Client: How does a helical minibinder hold on to loops that mix greasy side chains with polar backbone and charged groups? My target is an archaeal MoaD/ThiS family protein.

Its sequence is: MITVKVRILTGLKNKVGSDEVTLLFDKPVSIRRVLEAICEKFNLRNEDIFWFNILRPDLRIFVNGVDYLILGGLDAIIEQSCEIVLLGVSHGG

The starting binder is: NNKKFGVEEWEEILRKNMKEKLEKVLKDSKKIDKLIEKYVKKMEEKMKKVKSQVEFEKVKQEIASEVWELIKELKN

Predicted structure:
């Protein structure tokens, strides 16, 4: 059982209405799957999180403080319980 | 390097999404085509230096961020 705690910060907080959500998975999952689960849980459209098949360019993801791009992007696999920070940025990348 | 990382698949996605998004804010199809080709060429140039999947993911995010900002500016 993998527990993924997602902290939702500036930029998405208003759409989600919560600053934290906890997801449970019975096997390793991709970061993409975690984001899809968030969309399902909060009835978000794909365009709220994704642009094409990548993360919306004004959003950032950190897994236990590590930039998801360093981990290999959205297809990187989460194999253990972790904390994910999802936040929006206005400019600057 | 392109086939190893799926660059062709990404380029197809980039072209399609840019066309869909730009058609909503621009009416000049030649300008749209020029913009699409500009960013595709930029992607291809950046890909010449890419040696890892991490570097490829960063290039995709860089190009997407630039297109995202372009589209935001055109909507204003």
């Amino acid at each position: 059982m993998i527990t993924v705690k997602v902290r939702i910060l500036t930029g998405l907080k208003n759409k989600v209405g919560s600053d934290e959500v906890t997801l449970l998975f019975d096997k390793p999952v991709s970061i993409r799957r975690v984001l899809e689960a968030i969309c399902e849980k909060f009835n978000l459209r794909n365009e709220d999180i994704f642009w094409f098949n990548i993360l919306r360019p004004d959003l950032r993801i950190f897994v236990n403080g590590v930039d998801y791009l360093i981990l290999g992007g959205l297809d990187a696999i989460i194999e253990q319980s972790c904390e994910i920070v999802l936040l929006g940025v206005s400019h600057g990348g | 390097n392109n086939k190893k990382f799926g660059v062709e698949e990404w380029e197809e996605i980039l072209r399609k999404n840019m066309k869909e998004k730009l058609e909503k804010v621009l009416k000049d199809s030649k300008k749209i085509d020029k913009l699409i080709e500009k960013y595709v060429k930029k992607m291809e140039e950046k890909m010449k230096k890419v040696k890892s999947q991490v570097e490829f993911e960063k290039v995709k995010q860089e190009i997407a961020s630039e297109v995202w900002e372009l589209i935001k500016e055109l909507k204003n």

Consultant: It must cover the greasy parts without stranding polar groups. Initially, binder helix 1 lies against target W51, F52 and I54, while helix 3 reaches from target W51 to G73. Every structure and effect here is computed, resting on a model's assessment of the interface rather than on measurement. Each round alters the template, the best binder so far.

Client: Would E to I at position 57 and Q to M at position 61 hurt the binder's grip?

Consultant: Yes, they are predicted to weaken it. Binder position 57 leaves target G72 and G73 for L69, and methionine loses the glutamine's hydrogen bond to target Y68. Either change could be responsible.

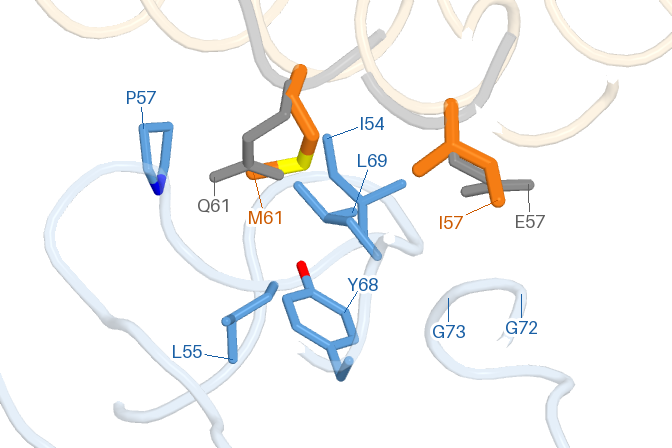
Q to M at position 61 and E to I at position 57 near target Y68 and G72, with old side chains gray, new ones orange and target residues blue. Only one of the repeated predictions is pictured each time, with dashes for its possible hydrogen bonds; only those that persist from model to model count as bonds in the text.

Client: Do K to F at position 58 and W to K at position 68 reduce affinity?

Consultant: No, predicted affinity seems steady. Binder F58 settles against target L69 and I70, while binder K68 gives up target R56 and D58. Gain and loss may cancel, and the template stays.

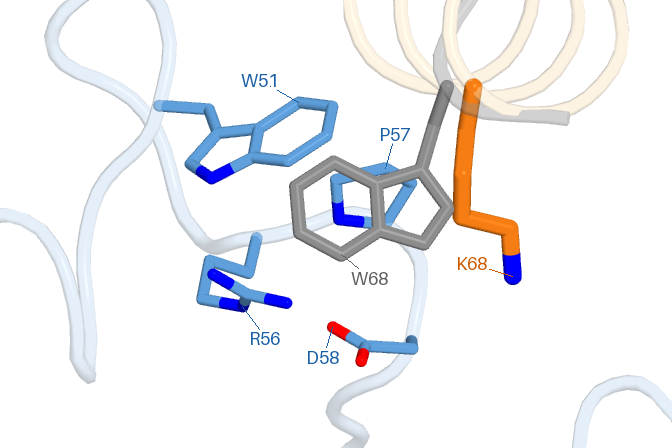
W to K at position 68, beside target W51, R56, P57 and D58.

Client: Which direction does binding move with Q to R at position 61?

Consultant: Sharply upward, in the prediction. Binder R61 keeps the hydrogen bond to target Y68 and adds others to the backbone of target L55, R56, P57 and L59. Arginine's spread of donors suits backbone carbonyls, apparently outweighing the like charge of nearby target R60. This becomes the template.

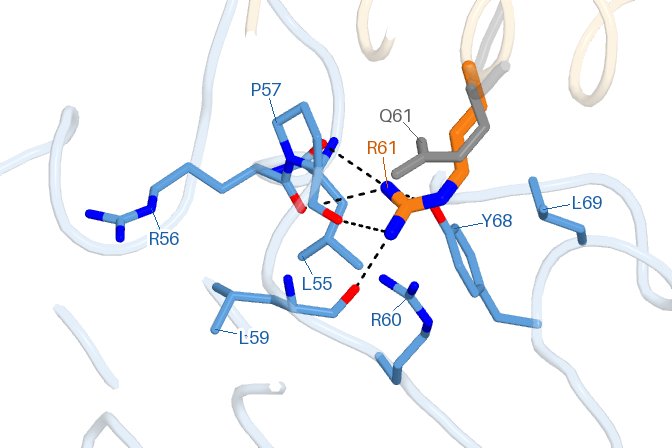
Q to R at position 61, among target L55, R56, P57, L59 and Y68.

Client: With W to I at position 10, would you call the binder stronger or weaker?

Consultant: Weaker, as modelled. The tryptophan donates a hydrogen bond to the backbone of target F52. Isoleucine's side chain cannot, and it finds no lasting contact, which may explain the decline.

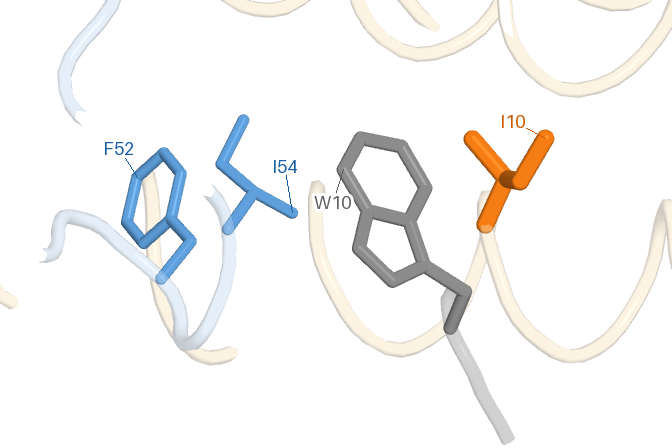
W to I at position 10, near target F52 and I54.

Client: Is it an upgrade to combine N to F at position 17, R to Q at 61, E to V at 69 and K to N at 72?

Consultant: No, a large predicted downgrade. Binder F17 gains target W51, but Q61 lacks the arginine's hydrogen bonds, a plausible cause that this round cannot isolate. Binder V69 and N72 make no stable contact.

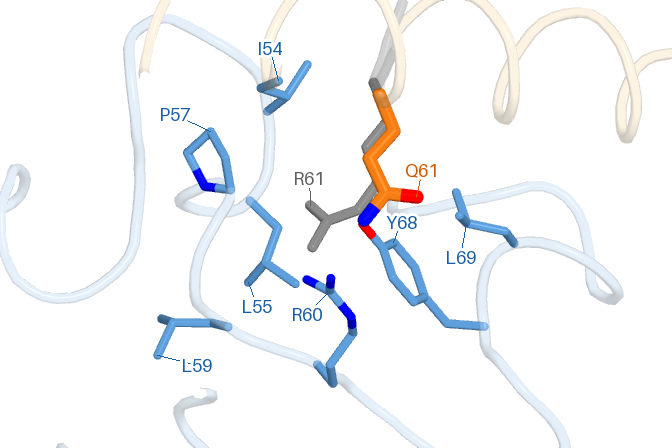
R to Q at position 61, near target L55, P57 and L69.

Client: Would N to Q at position 17 and V to I at position 67 hurt the grip?

Consultant: No, they are expected to improve it, and both enter the template. The longer binder Q17 reaches the backbone of target F52 with a hydrogen bond, while binder I67 keeps target F52 but leaves W51. Either substitution could deserve the credit.

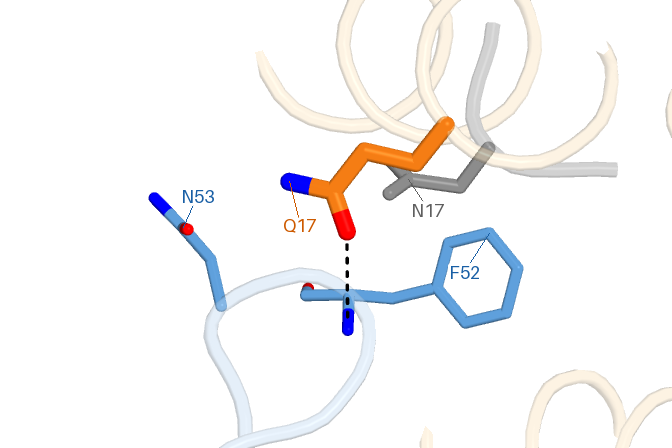
N to Q at position 17, beside target F52 and N53.

Client: Do M to V at position 18 and R to D at position 61 reduce affinity?

Consultant: Yes, computed affinity falls steeply. Binder V18 still touches target F52. Binder D61 forms a salt bridge with target R60 but cannot donate hydrogen bonds to the backbone, probably a poor exchange.

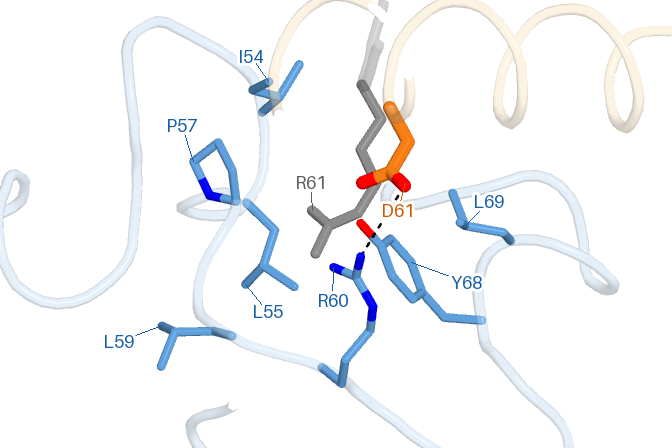
R to D at position 61, near target P57, R60 and L69.

Client: Which way does binding move with A to G at position 64?

Consultant: Nowhere; the prediction stays flat. This position hydrogen-bonds to target W51 through its backbone, which glycine preserves, so the methyl group seems dispensable. The template keeps alanine.

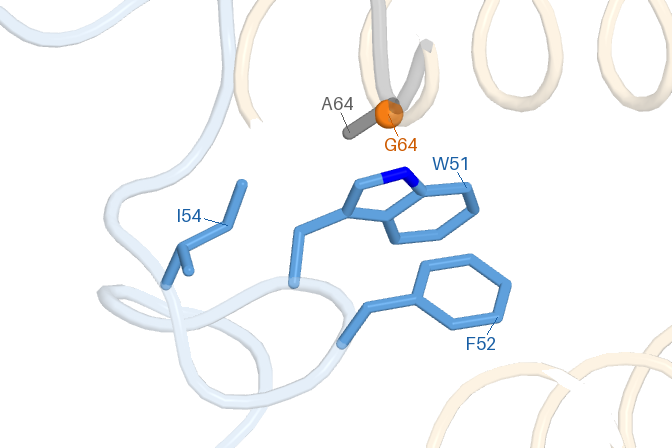
A to G at position 64, beside target W51, F52 and I54.

Client: Is the binder stronger or weaker with L to I at position 14, K to H at 21, R to L at 61 and I to L at 67?

Consultant: Neither; it is predicted to be comparable, and the template stands. Binder H21 and L67 keep their partners, while I14 only grazes target F52. Binder L61 rests on target P57 without the arginine's hydrogen bonds. Binder E57 and S65 gain contacts, but these do not clearly explain why that loss is tolerated.

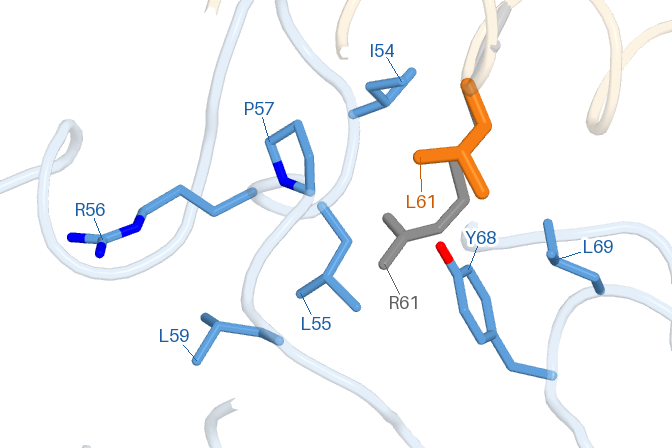
R to L at position 61, near target P57, Y68 and L69.

Client: Are W to V at position 10, K to E at 51, Q to R at 53 and A to V at 64 an upgrade?

Consultant: Yes, a predicted upgrade, and all join the template. Binder V64 nestles among target W51, F52 and I54, and binder R53 meets target G72. Binder V10 and E51 have no settled contact, and positions 10 and 17 lose their hydrogen bonds to target F52. Fuller hydrophobic packing may compensate, though no substitution is isolated.

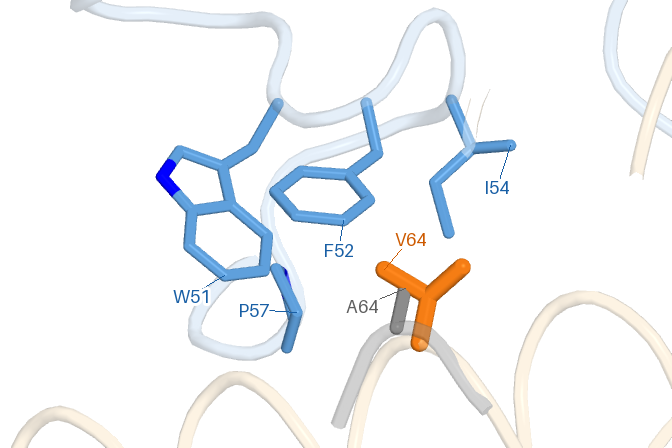
A to V at position 64, among target W51, F52 and I54.

Client: Would I to A at position 13 hurt the grip?

Consultant: Yes, modelled binding weakens greatly. Binder I13 lies against target F52 and N53, and alanine holds neither. As the only substitution, it suggests that nonpolar bulk matters here.

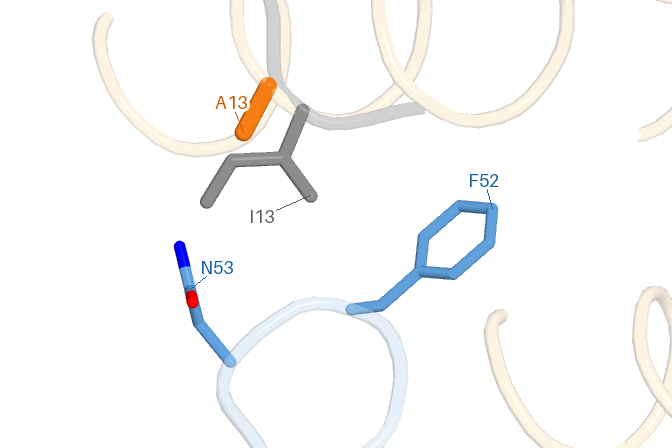
I to A at position 13, beside target F52 and N53.

Client: Do M to I at position 18, V to T at 54, E to K at 69 and K to M at 72 reduce affinity?

Consultant: Yes, predicted affinity drops a long way. Binder T54 adds a hydrogen bond to the backbone of target I70, but binder positions 14 and 18 both lose target F52. Uncovering that ring may be the cost. Binder K69 and M72 stay off the interface.

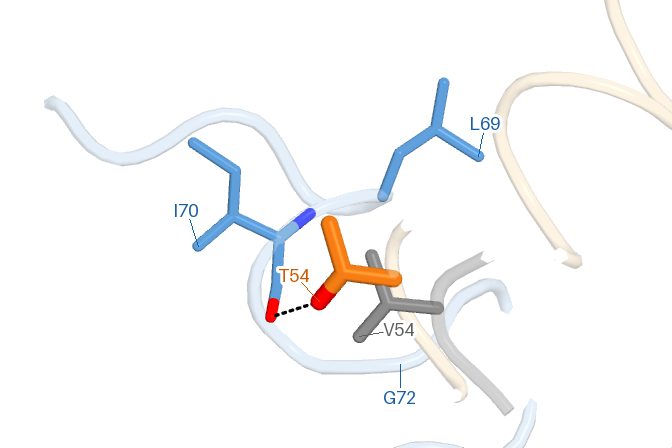
V to T at position 54, near target L69, I70 and G72.

Client: Where does binding go with I to L at position 13, Q to K at 17, V to K at 54 and E to S at 73?

Consultant: Steeply downward, as computed. The first three positions keep their target partners, and the fourth has none. Binder K58 slips off target L69, but the contacts leave so large a fall unexplained.

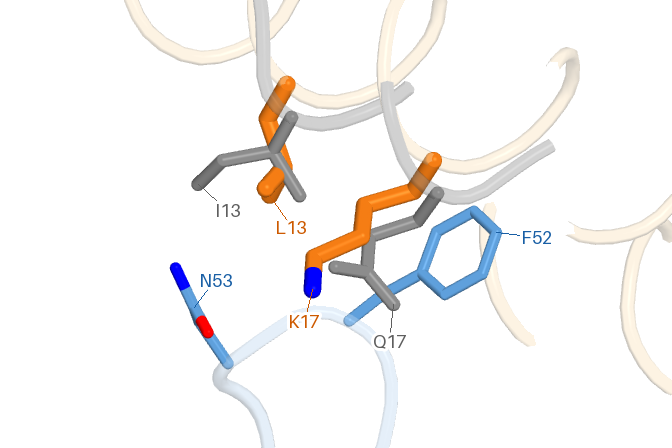
I to L at position 13 and Q to K at position 17, beside target F52 and N53.

Client: Would K to R at position 21, R to E at 53, K to R at 58 and V to L at 64 give a stronger or weaker binder?

Consultant: Weaker, by prediction. Binder positions 53 and 58 let go of target G72 and L69, and binder L64 trades packing against target W51 for a backbone hydrogen bond. New hydrogen bonds reach target N53, yet binder L14 and M18 lose target F52. Perhaps the larger leucine shifts the fit, though its companions could contribute.

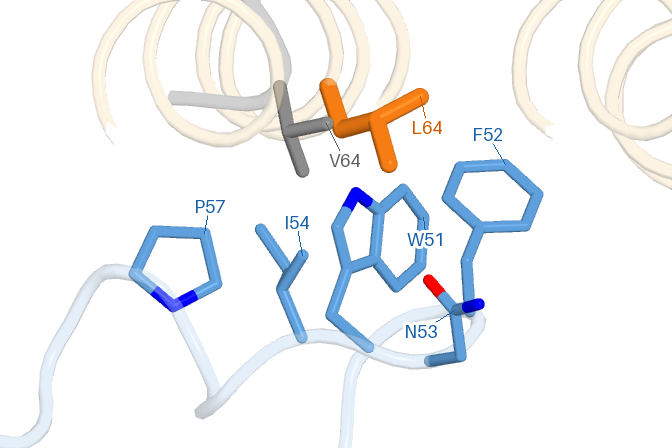
V to L at position 64, among target W51, F52 and I54.

Client: Is K to H at position 58 an upgrade?

Consultant: No, more of a sidegrade in the model, so the template keeps lysine. Both side chains lean on target L69, which suggests that either can supply this contact.

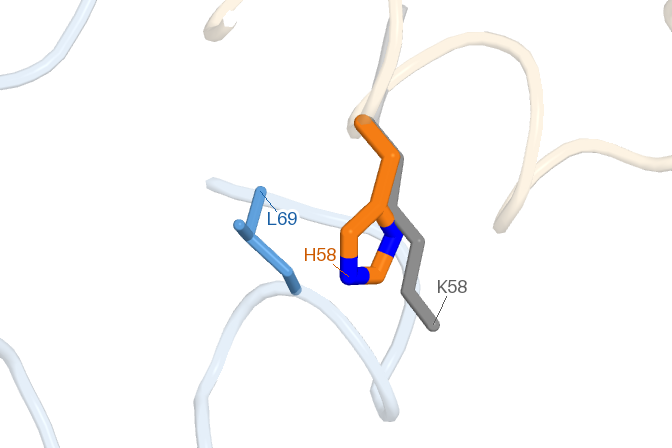
K to H at position 58, beside target L69.

Client: Would E to R at position 69 and K to Y at position 72 hurt the grip?

Consultant: Yes, they are expected to weaken it. Binder Y72 gains a contact with target H91, and binder R69 has no regular partner, so the contacts do not account for the result.

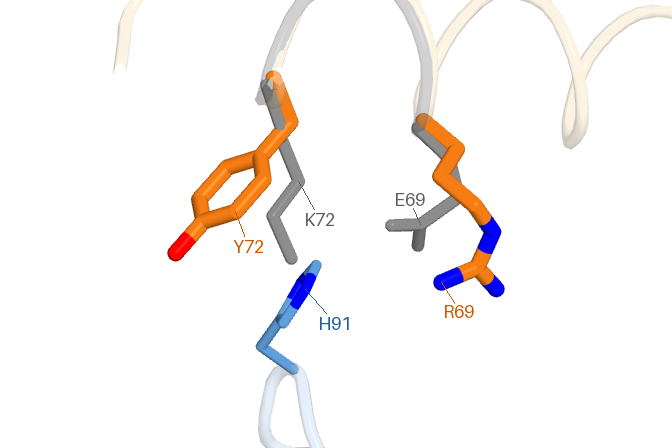
K to Y at position 72 and E to R at position 69, with target H91.

Client: Does R to F at position 61 reduce affinity?

Consultant: Yes, predicted affinity decreases greatly. Phenylalanine still touches target P57 and L69 but loses every hydrogen bond the arginine makes. That loss probably matters, although leucine is tolerated in an earlier combination, so shape and surroundings may count too.

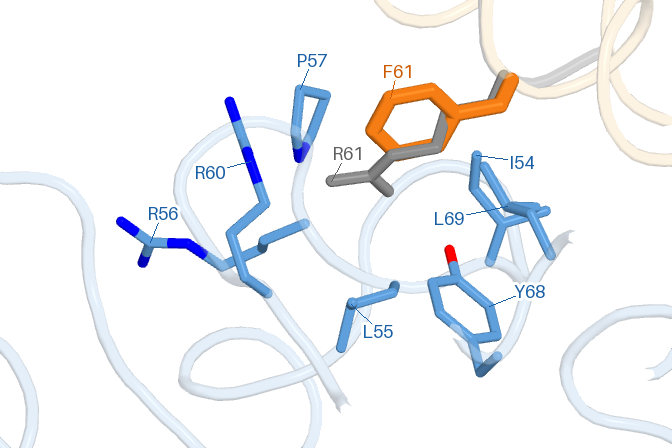
R to F at position 61, near target P57, Y68 and L69.

Client: Which design comes out best overall?

Consultant: The template from round ten, predicted to bind far better than the start, with a confidently modelled interface. It carries W to V at position 10, N to Q at 17, K to E at 51, Q to R at 53, Q to R at 61, A to V at 64 and V to I at 67.

Its sequence is: NNKKFGVEEVEEILRKQMKEKLEKVLKDSKKIDKLIEKYVKKMEEKMKKVESRVEFEKVKREIVSEIWELIKELKN

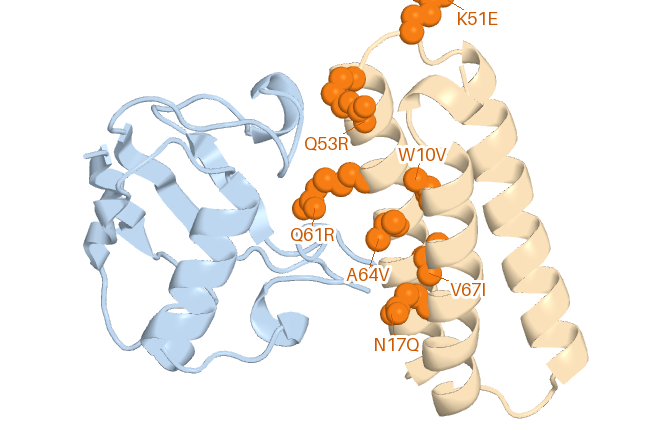
The final complex, with the target pale blue, the binder pale orange and side chains that differ from the start as orange spheres.

Client: So what does this target want from a binder?

Consultant: The predictions favor hydrogen bond donors for its loop backbone and close packing around target W51, F52 and I54. Arginine at binder position 61 supplies the donors, and isoleucine at 13 has the clearest support among the packing residues. Binder L14, Q17, M18, K21, I67, W68 and I71 complete the cover, with a compact valine at 64, whose support comes only from combined substitutions. Binder R53, V54, E57 and K58 line the stretch from target L69 to G73, and binder position 58 tolerates change.

The predictions argue against shrinking binder position 13 to alanine, against phenylalanine or glutamine at 61 and probably aspartate too, and against combinations that pull helix 1 side chains off target F52. They give little reason to trade those interactions for an extra salt bridge or hydrogen bond elsewhere.